The surface this nanobody covered was a stretch of β-sheet, together with the side of a neighbouring helix and a short loop, on a GGDEF domain-containing protein from Acinetobacter baumannii. All structures and outcomes here were computed rather than measured, with each effect judged by comparing predicted interfaces.

The target sequence was: MICAAQDARTLGAVLYVDIDNFKTVNDARGHAVGDQLLRIAAGRLVAVVGAQGSVARLGGDEFVILLDDLGLDACGATARALAVAERIRATLADKMLIEDQRYYATTSIGVALTARLPSVESVHD

The nanobody started as: QVQLQESGGGLVQAGGSLRLSCAASGSISSVLIMGWYRQAPGKQRELVAHSTITGRTKYADSVKGRFTISRDNAKNTVYLQMNSLKPEDTAVYYCNAGADWVNRPPLYYWGQGTQVTVSS

In silico complex, binder last:
């Protein structure tokens, strides 16, 4: 793939994170366990992206992550976005303790580069 | 502050079609999620469909195959094409924009709603 320089603005990315088999957890162990799994997942996502990223619930077992400031060219930005996606996959694969039992999840992650990120901040007077 | 303006509701016979639109205006930057919820009398508000800024969509099972959401990011406008309407689709339809942020305050904007009535 040929990487071309972009304009002077940095690239960002949108990551779509799905927790595989989440319905199975809800069906087998109930909604309370599923909700705790999602809360743990959300906390780990925030820890991975820190202040440099924004995490949103998309509904059900899906999250969206916005990353900004990924550099000026598409190849570099793609590599950095994929590195974050791999860190997310790894941290979500670690065991989760819910009601004194161990759970393991896998995730499916989609990555899209963008030159324009949506606003994450509310307007305050 | 974002304002949402719905249009396109009305009365239609079963089997008919309507197209809803919703434009976001005000102190605006691009919006991550835009979509539609509906509320029938005596029922809780439910998701109908939403679309993210990159075009990923999600539909309620009850409307899959009949409703199509589309989005014009340049205009911050979302559309809902509703085909093969049934009396069970009768509800107030609300436009919704924003995101349920985890590491930011959650922020959703709602429109005033537009009535859709499907007669048998």

Residues are numbered sequentially along each chain, not by an antibody scheme. In the starting model, the binder's CDR3 lay along the target strand from S54 to R57, CDR2 covered the target's Y16 and L58, and CDR1 touched its V64. Each design was compared with the parent sequence, meaning the best one so far.

The first design, T54P in CDR2, was predicted to diminish binding. The threonine had rested against the target's V14 and hydrogen-bonded to Y16, whereas proline touched only A112. Proline has no hydroxyl and restricts the backbone, and either could have mattered.

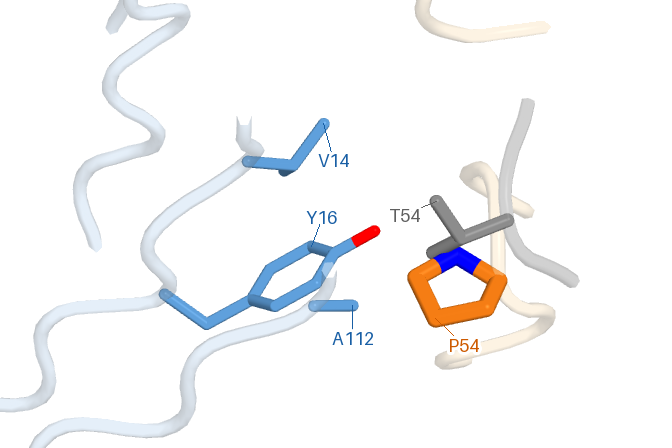
T54P is shown with target residues V14, Y16 and A112, the old side chain in gray, the new one in orange and the target's residues in blue. In every panel, a dashed line is a polar contact in that particular model; only those that persist from model to model count as bonds in the text.

With K58D, also in CDR2, the modelled interface improved. The lysine had only grazed the target's G59, G60 and E62, and the aspartate made no lasting contact, but the binder shifted. Its T54 gained packing against the target's L58 and a hydrogen bond to E62, and its R56 formed a salt bridge with D61. Meanwhile its H50 left L58 and its T52 left Y16. The benefit probably came through this repositioning, and K58D was carried forward.

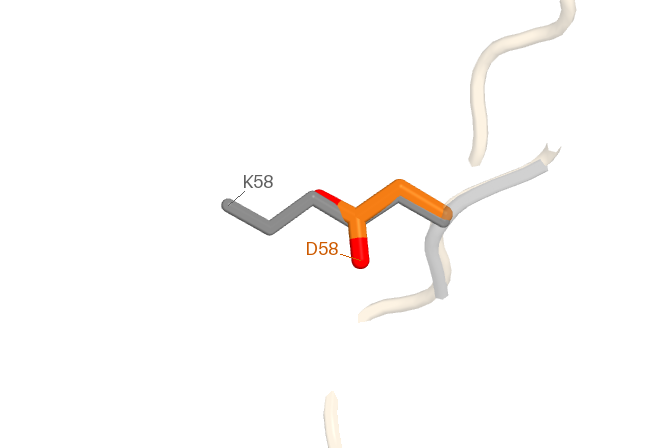
K58D is shown with the old binder laid onto the new pose and no target residue near enough to draw.

R104E in CDR3 was predicted to diminish binding sharply. The arginine had hydrogen-bonded to the target's S54, and with glutamate the binder could no longer be placed reliably. The substitution reversed the charge and removed a hydrogen-bond donor, so the cause was ambiguous.

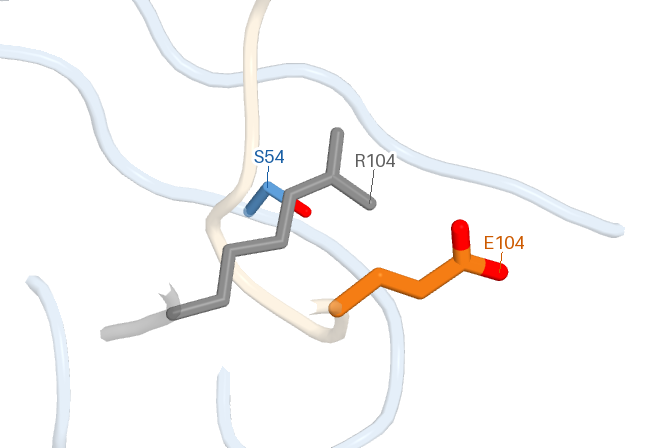
The R104E variant is laid onto the earlier pose beside the target's S54.

D100E left the modelled interface essentially unchanged, and the parent sequence stayed. Both residues made a backbone-to-backbone hydrogen bond with the target's R57, an interaction that does not directly involve the side chain.

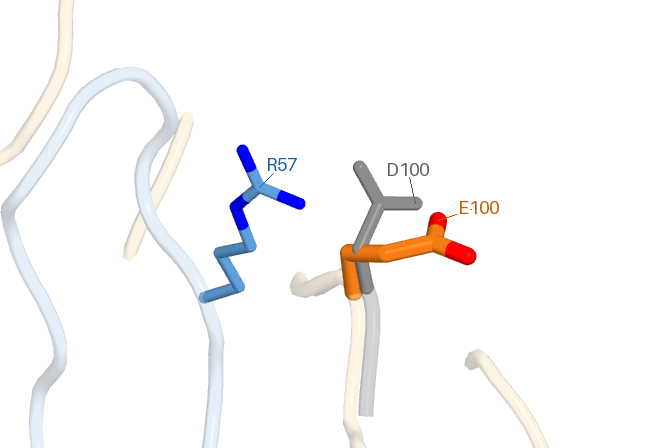
D100E is shown with the target's R57.

The modelled interface deteriorated badly with N103Y. The binder's asparagine had nestled against the target's V46, S54 and V55 while hydrogen-bonding to the backbone of G53 and V55. Tyrosine lost those bonds and leaned on G43 and V46 in the helix, and the pose moved. A large ring apparently could not stand in for a compact amide.

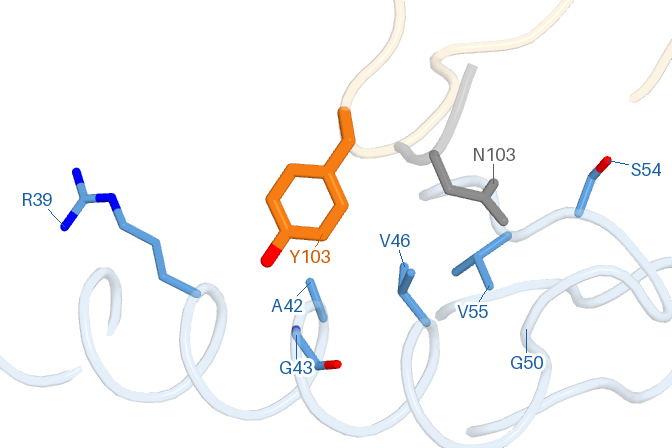
N103Y is shown with target residues including G43, V46, S54 and V55.

W101R brought a steep fall in predicted binding. The tryptophan had spread across the target's S54, V55, A56 and L66, and the arginine variant had no dependable pose. A flexible, charged side chain was probably a poor cover for this largely nonpolar patch.

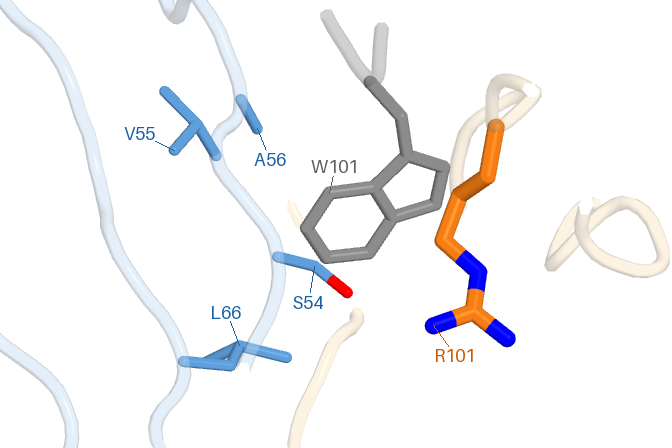
The W101R variant is laid onto the earlier pose with the target's S54, V55, A56 and L66.

N103I was predicted to diminish binding severely, leaving the binder's position uncertain. Isoleucine is close to asparagine in size, but its side chain cannot hydrogen-bond to the target's G53 and V55. Together with the tyrosine result, this suggested that the amide's bonds mattered more than filling space.

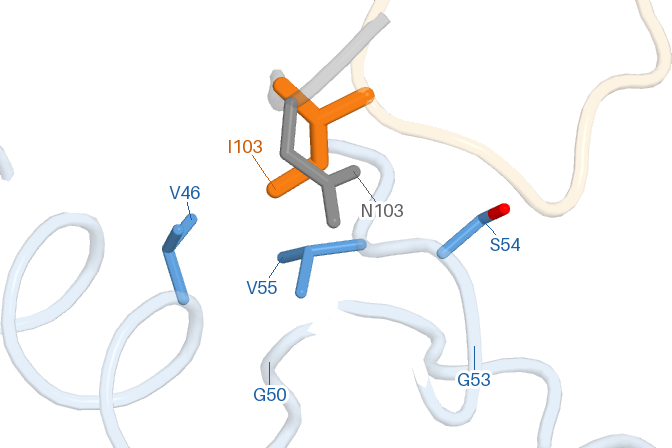
The N103I variant is laid onto the earlier pose with target residues including V46, G53 and V55.

The pair S29V/V102L was predicted to boost binding. In CDR1, valine settled against the target's L66, which serine had only brushed. In CDR3, leucine kept the packing and backbone hydrogen bond with V55, and traded contacts with V46 and A56 for A42, R57 and F63. Both substitutions added nonpolar bulk beside hydrophobic target residues, though their contributions could not be separated. Both entered the parent sequence.

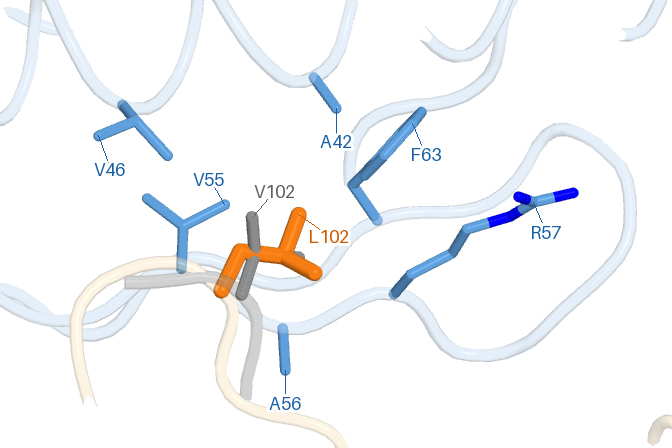
V102L is shown with the target's A42, V46, V55, A56, R57 and F63.

D100P made no appreciable difference to predicted binding and was not kept. The backbone hydrogen bond with the target's R57 disappeared, and the proline ring lay against A56 and L58 instead. The binder's T54 also lost touch with L58, and its L102 with A42 and R57. The new packing may have roughly offset these losses.

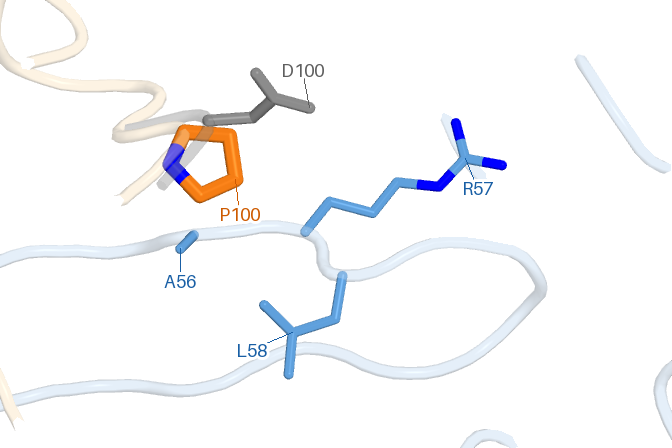
D100P is shown with the target's A56, R57 and L58.

Under T52M/T54Y, the modelled interface deteriorated greatly, and no reliable pose emerged. Both threonines had rested on the target's L58, with T54 also touching Y16 and hydrogen-bonding to E62. Larger side chains may have crowded CDR2 against the sheet, but neither substitution could be blamed individually.

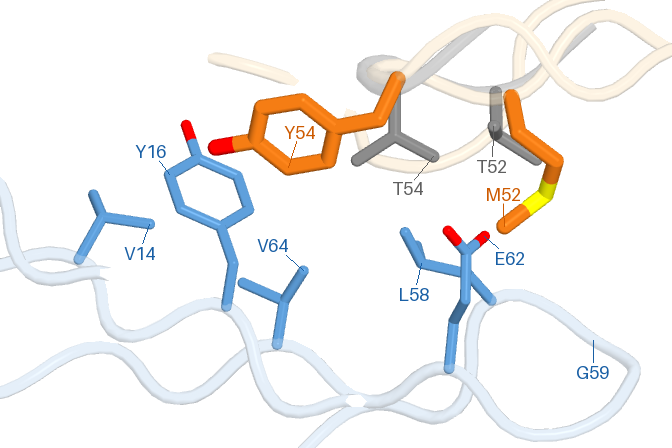
The T52M/T54Y variant is laid onto the earlier pose with target residues including Y16, L58 and E62.

Y108D in CDR3 caused a large drop in predicted binding. Neither residue made a lasting contact with the target, yet the binder's I33 lost its contact with the target's L58, and its L102 lost R57. The tyrosine may have supported the loop's shape, although the contacts alone did not explain the result.

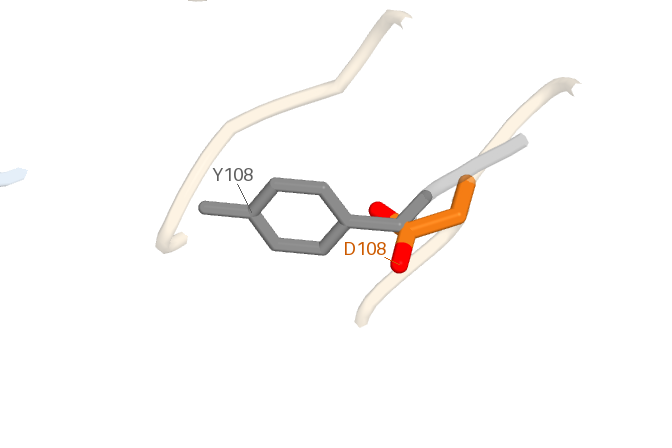
Y108D is shown with no target residue near enough to draw.

The modelled interface deteriorated with T54N. Asparagine still touched the target's Y16 but gave up threonine's packing on L58 and hydrogen bond to E62. As with proline, the likely problem was losing threonine's compact combination of a methyl group and a hydroxyl.

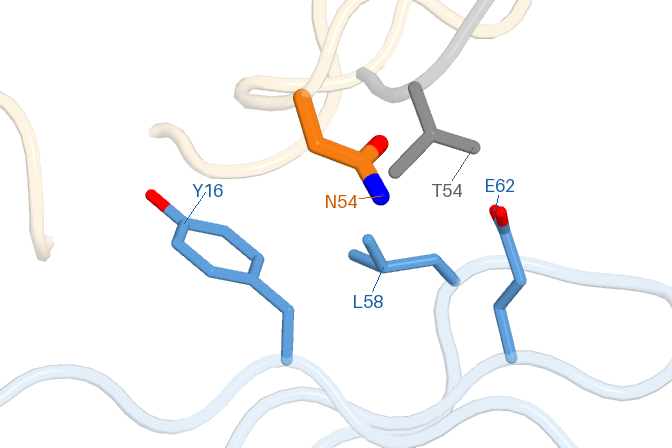
T54N is shown with the target's Y16, L58 and E62.

R104G was predicted to diminish binding drastically, and the binder could not be placed with confidence. Glycine removed the side chain that had reached the target's S54 without adding a negative charge. Losing arginine itself was therefore the simplest explanation for both this and the glutamate result.

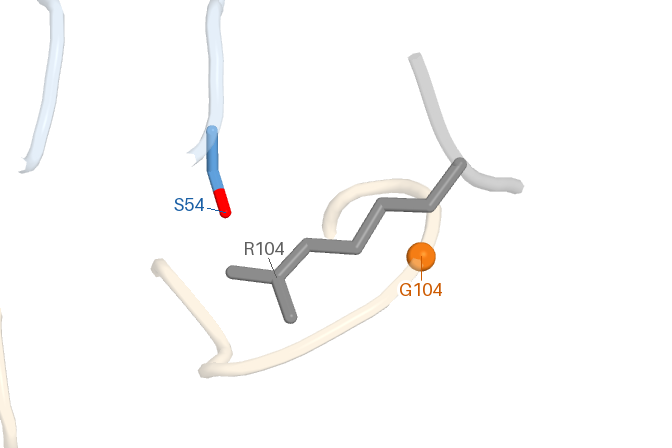
The R104G variant is laid onto the earlier pose beside the target's S54.

V29F improved the modelled interface and joined the parent sequence. Valine had reached only the target's L66, while phenylalanine kept that contact and extended to V14 and T114. The broad ring probably helped by covering more of the sheet's nonpolar face.

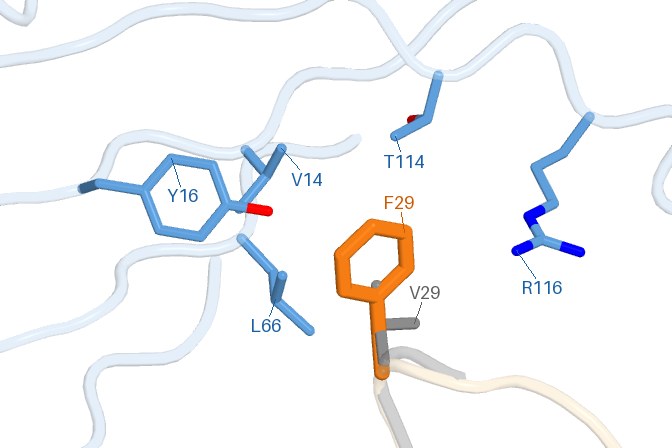
V29F is shown with target residues including V14, L66 and T114.

D100E, made again in the updated parent sequence, was now predicted to diminish binding strongly. The backbone hydrogen bond to the target's R57 survived, but the binder's I33 lost contact with the target's L58. That small change did not clearly explain the size of the drop. A substitution tolerated earlier had become costly once positions 29 and 102 had changed.

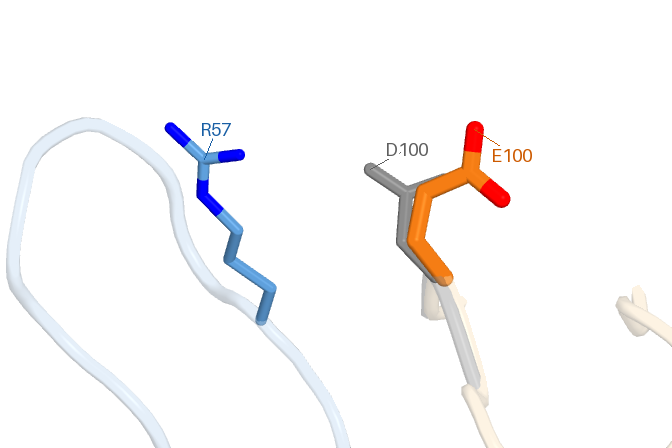
D100E in the updated parent sequence is shown with the target's R57.

With A99G, the modelled interface deteriorated substantially. The alanine had only skimmed the target's A56 and glycine made no lasting contact, while the binder's I33 again came away from the target's L58. Removing the methyl group may have loosened CDR3 or its packing within the binder.

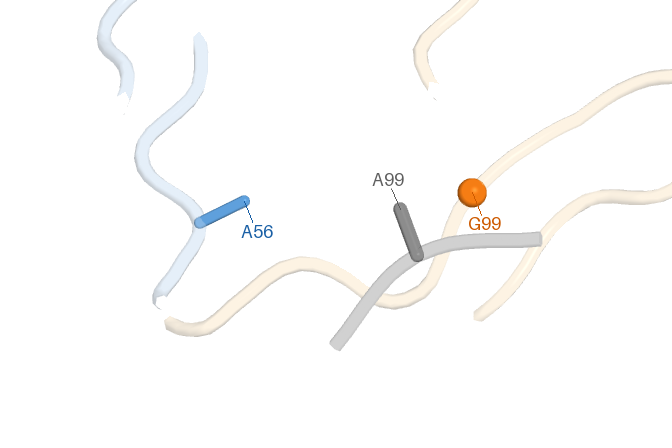
A99G is shown with the target's A56.

The best design overall carried S29F/K58D/V102L. It had a confidently modelled interface and was predicted to bind far better than the starting nanobody.

Its sequence was: QVQLQESGGGLVQAGGSLRLSCAASGSIFSVLIMGWYRQAPGKQRELVAHSTITGRTDYADSVKGRFTISRDNAKNTVYLQMNSLKPEDTAVYYCNAGADWLNRPPLYYWGQGTQVTVSS

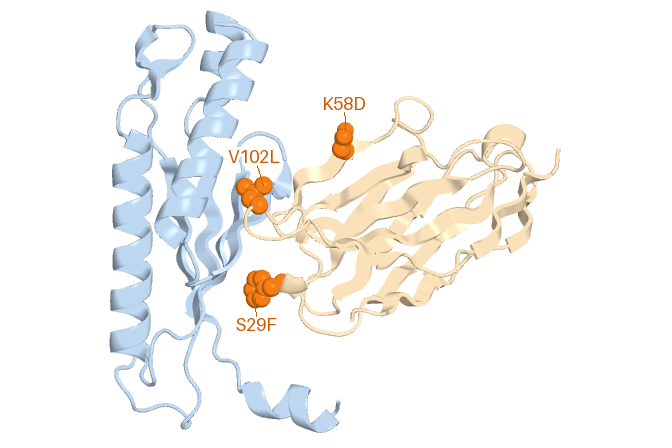
The whole final complex is shown with the target in pale blue, the binder in pale orange and the side chains that differ from the start as orange spheres.

On this target, the predictions favored a CDR3 running along the S54 to R57 strand, held by backbone hydrogen bonds from binder positions 100 and 102. They favored tryptophan at 101 over the target's A56 and L66, asparagine's small amide at 103 to bond with the target backbone, and arginine at 104 beside S54. Leucine at 102, reaching the target's A42 and F63, fitted well, though it was introduced only as part of a pair.

Outside CDR3, the predictions favored an aromatic ring at binder position 29 over the target's V14, L66 and T114, and aspartate over lysine at 58. They also favored keeping the binder's L32, I33, T52 and T54 gathered around the target's L58, with T54 bonding to E62. They disfavored enlarging both CDR2 threonines, replacing T54, W101, N103 or R104, and lengthening D100 in the best design. Even the binder's A99 and Y108, which made little or no contact with the target, were best left alone.